The starting design is a 66-residue minibinder with three helices, and it has no well-defined seat on its target, a nuclear transport factor 2 family protein from Alkalibacillus.

Target sequence: MNIVCEESCGNAPRKALLRDFSIALTSGDVDAFQDLAVDDLEWQYVGGDKIVGLDQLRHTIQSKGEDNIQELRLENIITHGKTAAVDGVIHYENETYMFCDVYEFNRADKNGKVTKVKSYLIPVPS

Starting binder: SKEKRKRFRAAVKLFRKLIREARETKDKEIREGLIEALREVLEYLAERSKKIRMIQLLKIEIRALQ

Every structure and outcome here comes from a computer's prediction of the interface, and none from measurement. Each round tests a variant against the incumbent, the best design so far.

Round 1. Binder Q56, in helix 3, has no dependable partner while the pose is unsettled. What does shortening it with Q56->N do?

Result: The substitution is predicted to be harmful and is dropped. The pose stays uncertain, so contacts offer no explanation.

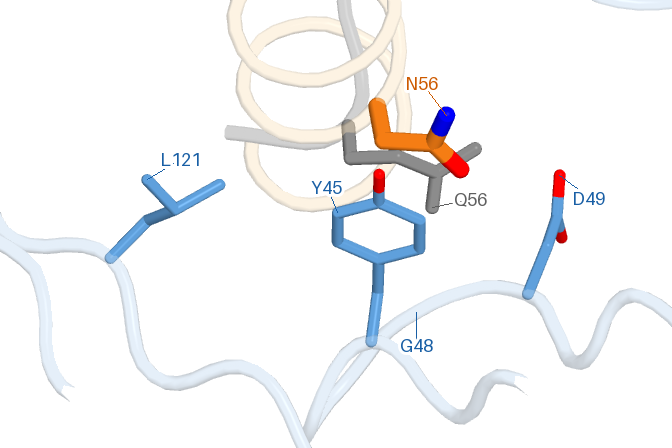
Q56->N near target Y45, G48, D49 and L121, with the old side chain gray, the new one orange and target residues blue. The close-ups each come from a single predicted structure, whose polar contacts are dashed; a bond that most other predictions lack is treated as absent in the text.

Round 2. Neighboring binder L57 also lacks a defined contact. How does a positive charge fare there, with L57->K?

Result: The calculation disfavors it, and the starting design remains the incumbent. Again there is no reliable pose from which to read a cause.

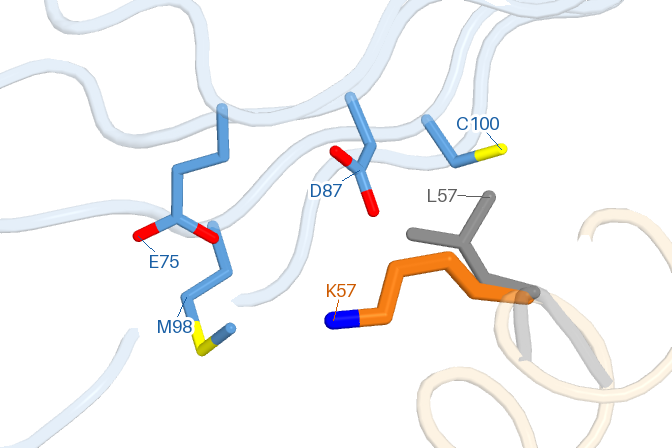
L57->K near target E75, D87, M98 and C100, with the old binder laid onto the new pose.

Round 3. Binder I52, at the start of helix 3, has no established partner either. What happens when I52->F gives it an aromatic ring?

Result: Predicted binding is about unchanged, and the substitution is not kept. The ring rests against target Y45, T60 and I61, but this packing brings no clear advantage.

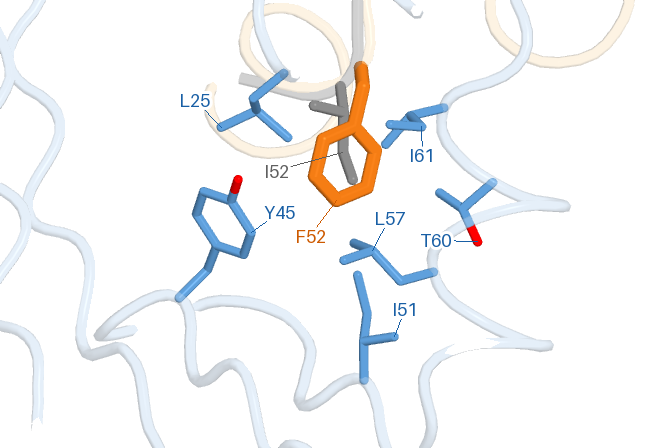
I52->F among target L25, Y45, T60 and I61.

Round 4. Binder L57 and L58 lie side by side in helix 3, still without settled contacts. What comes of L57->G + L58->M?

Result: The pair is predicted to boost binding and becomes the incumbent. Binder G57 grazes target Y97 and L121, while M58 lies against target E95 and makes a backbone hydrogen bond to Y97. Less bulk beside a flexible methionine may let the helix settle onto these strand residues, though neither substitution can be credited alone.

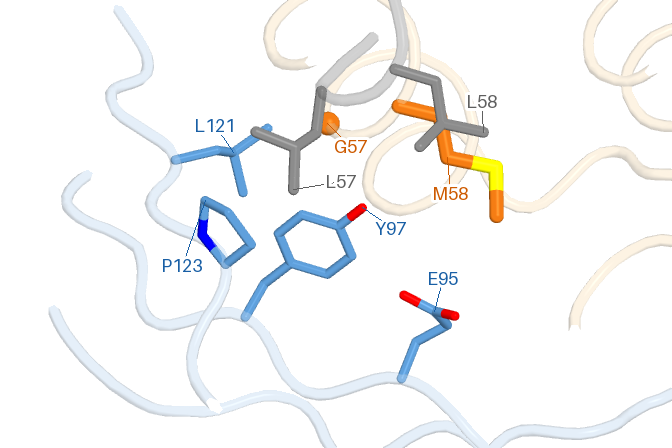
L57->G + L58->M beside target E95, Y97, L121 and P123.

Round 5. Binder A37, in helix 2, makes no lasting contact with the target. How does the design respond to A37->E?

Result: This is predicted to be helpful and is carried forward. The glutamate has no steady partner either, so its effect is presumably indirect. Binder R5 gains a salt bridge to target E93, and binder F8 meets target E66 and N68. Meanwhile binder I52 leaves target Y45, and binder R53 leaves target T26 and L121.

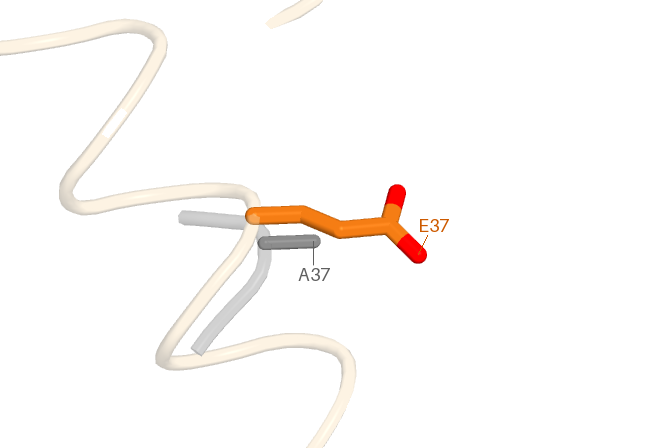
A37->E, with no target residue close enough to be drawn.

Round 6. Binder R16, in helix 1, lies against target E95 and forms a salt bridge with it. What follows from R16->S?

Result: The substitution is predicted to diminish binding and is set aside. Serine hydrogen-bonds to target E95 and the backbone of N94, but the salt bridge is gone, as is the one from binder R5 to target E93. A short, neutral side chain probably suits this acidic patch less well than arginine.

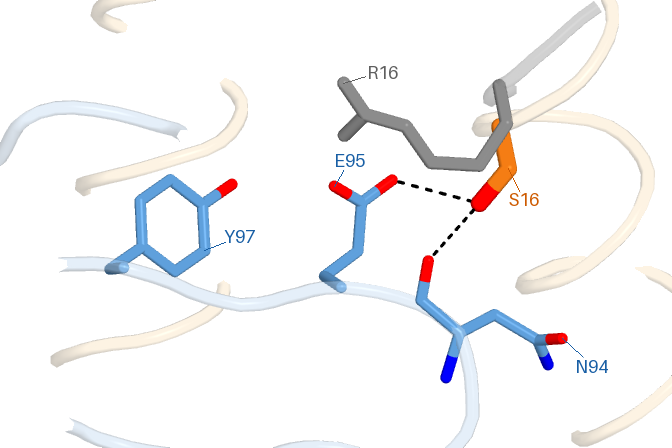
R16->S near target N94, E95 and Y97.

Round 7. Next door, binder F15 only brushes target E95. What does F15->R do beside that acid?

Result: It is predicted to destabilize the complex severely and is discarded. The binder no longer has a well-defined pose. The slight original contact cannot explain this; perhaps the phenylalanine supports the binder's own fold.

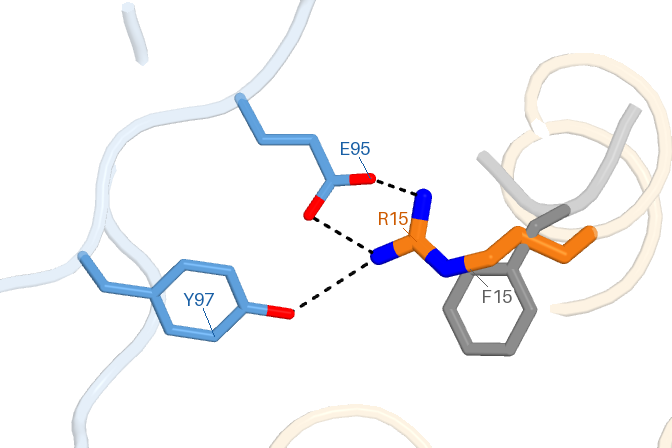
F15->R near target E95 and Y97.

Round 8. In helix 3, binder R53 rests on target T26, I90 and F99 and forms a salt bridge with D101. Binder M54 lies against target Y92 and E95, with a backbone hydrogen bond to Y92. What is the effect of R53->G + M54->P?

Result: The calculation strongly disfavors the pair, so the incumbent stands. Glycine merely skims target Y45, Y92 and L121, and the salt bridge is lost. Proline still touches Y92 but loses the hydrogen bond, and it has no backbone NH to donate. Both residues can also weaken a helix, so either or both may be responsible.

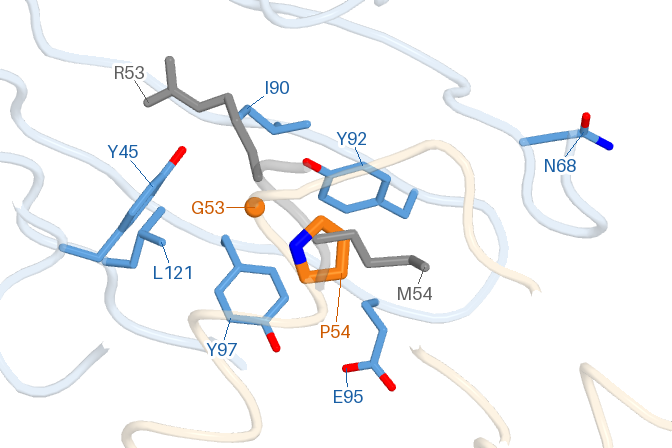
R53->G + M54->P among target Y45, I90, Y92, E95 and L121.

Round 9. Binder E47, in helix 2, has a glancing contact with target Q62. How does the neutral amide of E47->Q compare?

Result: The swap is predicted to be harmless, with no clear gain, and is not adopted. Glutamine touches Q62 just as lightly, suggesting that this charge matters little.

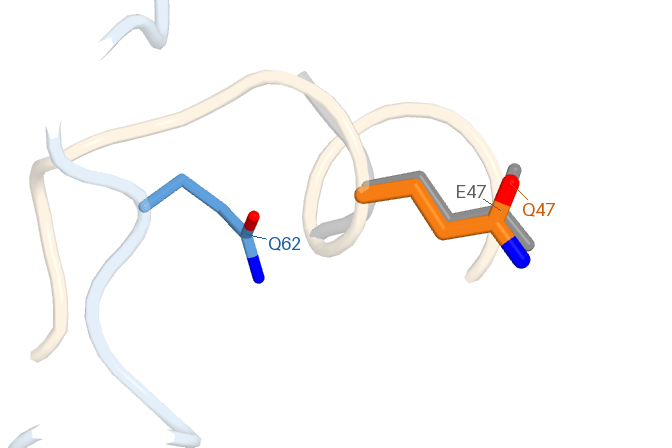
E47->Q beside target Q62.

Round 10. Binder K51 sits in the loop before helix 3. It touches target D67, I69 and Y92, forms a salt bridge with D67 and hydrogen-bonds to the backbone of S27. What happens with K51->A?

Result: A large boost in binding is predicted, and this becomes the incumbent. Alanine keeps only the contact with Y92. Binder R53 regains a hydrogen bond to target T26 and binder M54 reaches target N68, while binder R16 stops packing against target E95. The long lysine may have hindered the seating of its neighbors, at a cost its polar contacts did not repay.

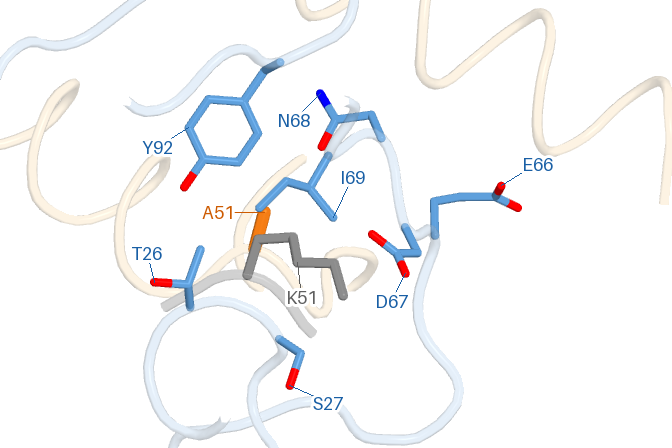
K51->A among target S27, D67, I69 and Y92.

Round 11. Binder Q56 now lies against target Y45 and D49, hydrogen-bonding to both the side chain and backbone of D49. What does Q56->E change?

Result: The calculation is roughly indifferent, and glutamine stays. Glutamate keeps the Y45 contact but loses the hydrogen bonds and brings a like charge near D49, while binder K59 stops packing there. The contacts do not explain why this costs so little.

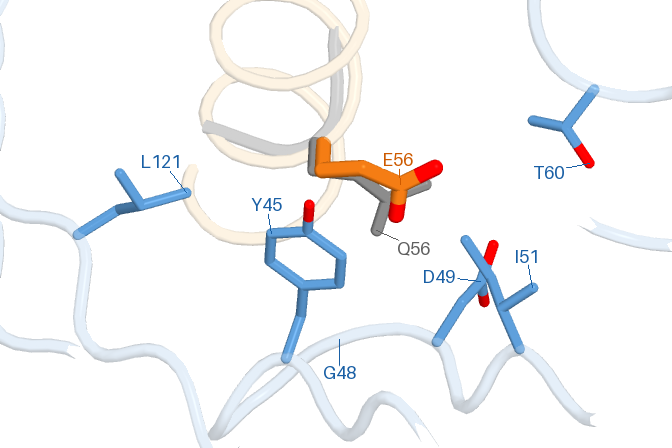
Q56->E near target Y45, G48 and D49.

Round 12. Binder F8, in helix 1, leans on target E66 and N68. How does F8->K fare next to that glutamate?

Result: It is predicted to be very harmful and is not kept. Lysine finds no steady partner. Binder R5 loses its salt bridge to target E66 and its hydrogen bond to the D67 backbone, and binder R48 loses its backbone pairing with E66. The ring probably helps hold this stretch of the target against the binder.

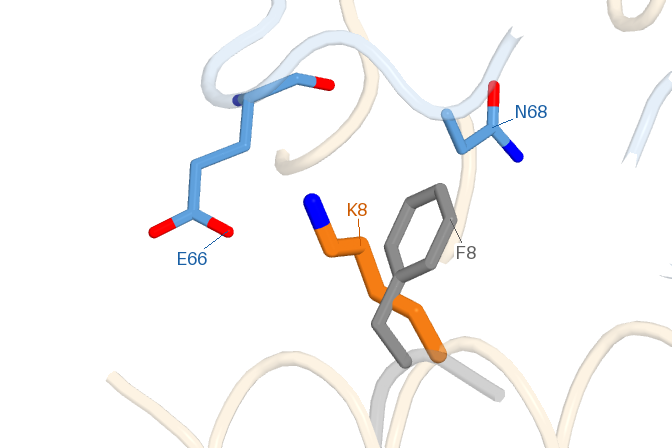
F8->K near target E66 and N68.

Round 13. Binder S49, in the loop after helix 2, lightly touches target Q62, G65 and E66. What does the much larger side chain of S49->W do?

Result: The complex is predicted to be greatly destabilized, so serine remains. Tryptophan lands on target N68, while binder F8 and R5 lose their contacts with target E66 and turn up against E93. The bulky ring seems to displace helix 1 from its partners.

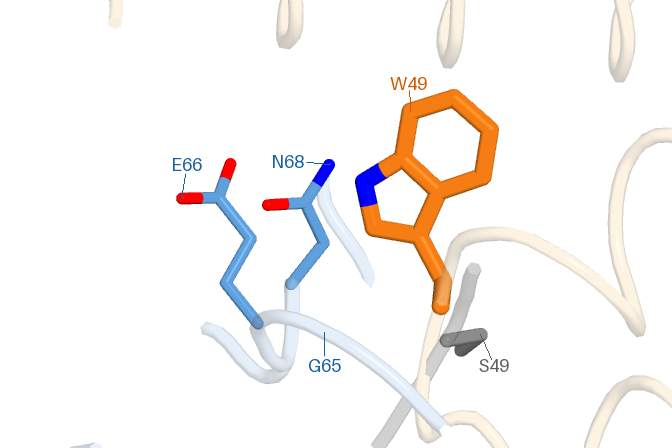
S49->W beside target G65, E66 and N68.

Round 14. Binder E61, in helix 3, hydrogen-bonds to target Y97, touches P123 and sits near the like charge of E95. What is the balance for E61->F?

Result: Predicted binding falls sharply, and the substitution is dropped. Phenylalanine keeps the P123 contact but cannot make the hydrogen bond, and binder R5 loses its hold on target E66 and D67. The bond to Y97 may be worth more than relief from repulsion, or the ring may simply fit poorly.

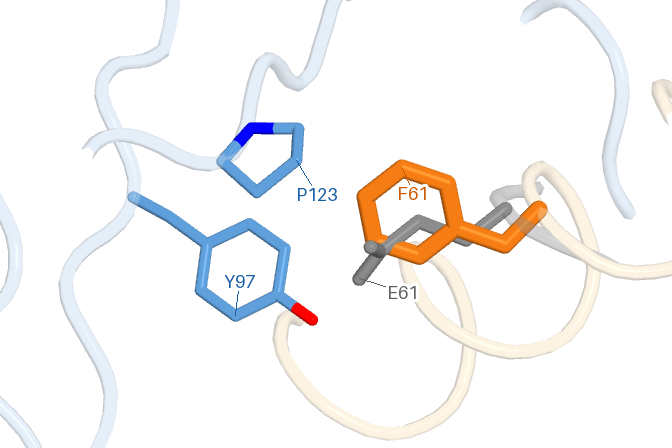
E61->F beside target Y97 and P123.

Round 15. Near the end of helix 3, binder R63 touches target G48, hydrogen-bonds to its backbone and forms a salt bridge with D49. How does R63->K compare?

Result: This is predicted to be essentially neutral, and arginine is retained. Lysine only grazes target G47 and G48, suggesting that the arginine's polar contacts contribute little.

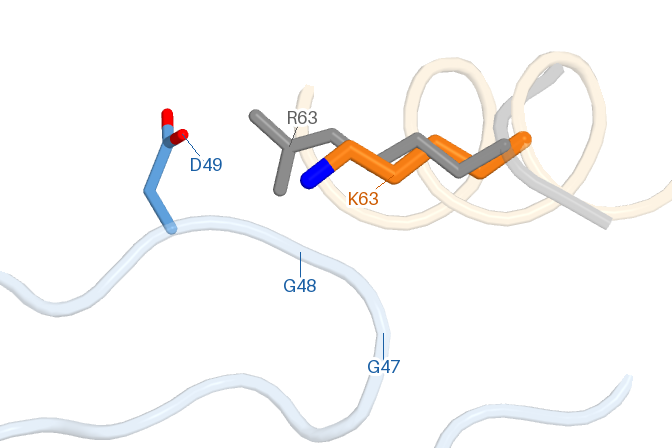
R63->K near target G47, G48 and D49.

Round 16. Binder I52 now rests against target I61. What does trimming it with I52->V do?

Result: The trim is predicted to be harmless but no improvement, so it is not taken up. Valine still reaches I61, and the missing carbon appears unimportant.

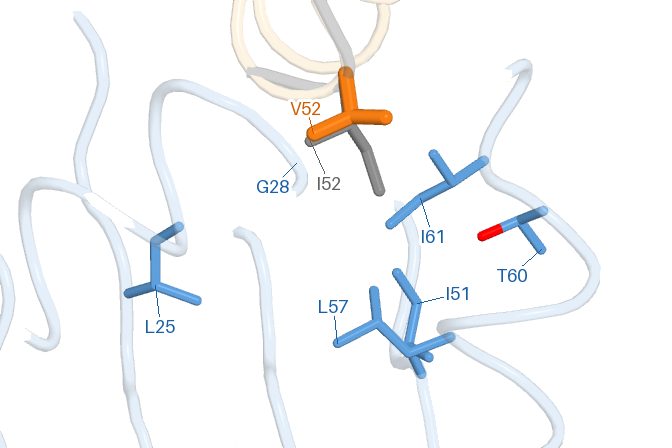
I52->V among target L25, T60 and I61.

Round 17. Binder F8 still lies on target E66 and N68. What about a small, neutral amide there, with F8->N?

Result: The calculation heavily disfavors it, and phenylalanine stays. Asparagine makes no lasting contact, and binder R5 and R48 lose the same bonds as they did with lysine. Since a neutral replacement also suffers, loss of the ring is the likelier cause than charge.

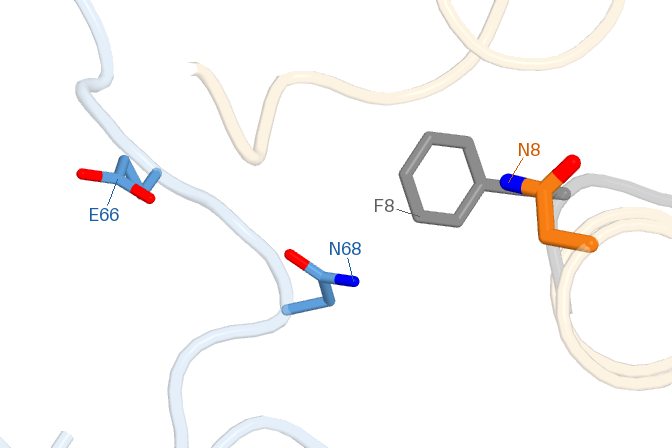
F8->N near target E66 and N68.

Round 18. Binder I52 remains in contact with target I61. How does a small polar side chain fare, with I52->S?

Result: It is predicted to stabilize the complex and becomes the incumbent. Serine just brushes target L25, T60 and I61. Binder K50 gains contact with target E66 and binder A51 with target I69, although binder R53 loses its hydrogen bond to target T26. As neither phenylalanine nor valine helped, a smaller, polar residue may be what lets the adjoining loop settle closer.

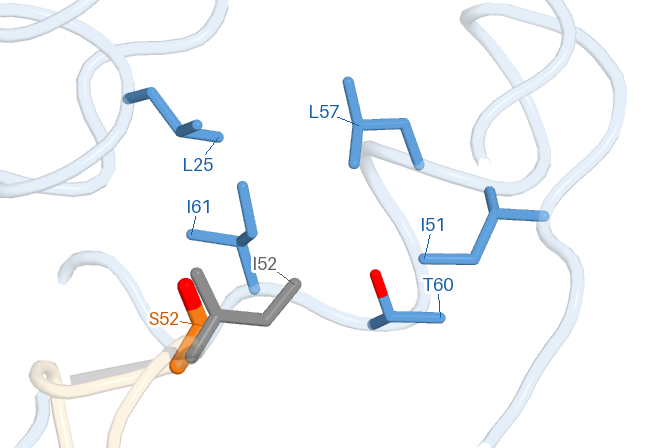
I52->S among target L25, T60 and I61.

Round 19. In this incumbent, binder F8 sits against target E66 and N68 as before. What does a negative charge do there, with F8->E?

Result: A steep drop in binding is predicted, and the incumbent is unchanged. Glutamate has no steady partner, binder R48 loses its backbone pairing with target E66, and binder K50 leaves target S63 and G65. Repulsion from E66 may contribute, but the missing ring is what the positive, neutral and negative replacements have in common.

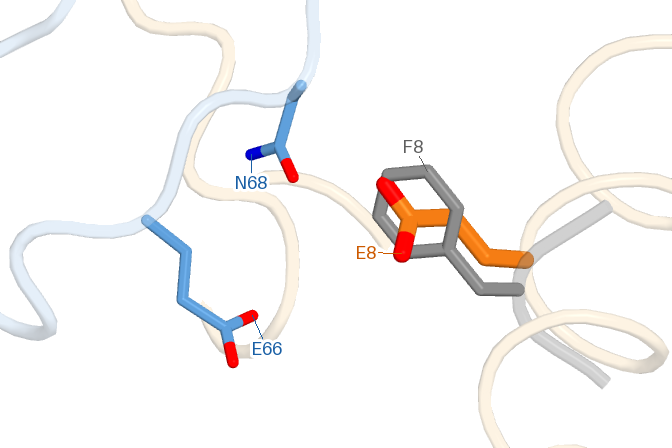
F8->E near target E66 and N68.

The best design overall comes from round 18 and carries A37->E + K51->A + I52->S + L57->G + L58->M. It has a confidently modelled interface and is predicted to bind far better than the starting design.

Final binder: SKEKRKRFRAAVKLFRKLIREARETKDKEIREGLIEELREVLEYLAERSKASRMIQGMKIEIRALQ

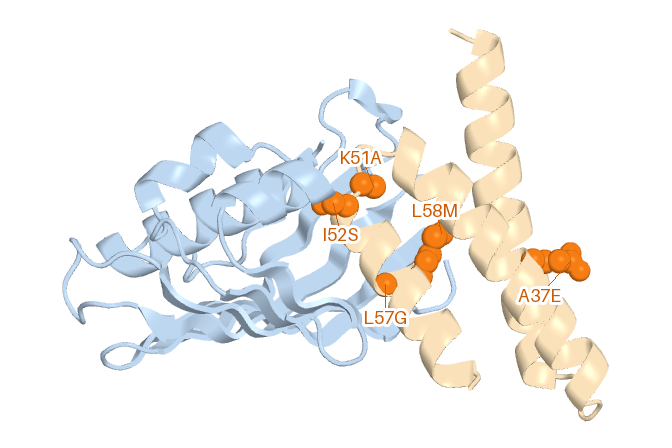
The whole final complex, with the target pale blue, the binder pale orange and the side chains that differ from the start as orange spheres.

What, then, does this target want from a binder? Along helix 1, the predictions favor a phenylalanine at binder position 8 against target E66 and N68, with arginines facing nearby acids: binder R5 pairs with target E66, R9 with E93 and R16 with E95. Of those arginines, only R16 was tested. Binder F15 is also worth keeping, despite its slight contact.

Around the loop, the predictions favor small side chains at binder positions 49, 51 and 52, where the backbones of binder R48 and K50 hydrogen-bond with that of target E66. In helix 3, they favor keeping R53 and M54, tested only together, which engage target D101 and Y92. They also favor the G57 and M58 pair beside target Y97, and E61 as a hydrogen-bond partner for that tyrosine. Away from the interface, glutamate is preferred to alanine at binder position 37, for no evident reason.

Binder positions 47, 56 and 63 tolerate the similarly sized replacements tried once the binder is seated. The predictions argue against a polar or charged residue at binder position 8, arginine at 15, serine at 16, a large ring at 49 or 61, and glycine with proline at 53 and 54. A salt bridge alone is no reason to keep a side chain, since removing the one at binder position 51 accompanies a large predicted gain.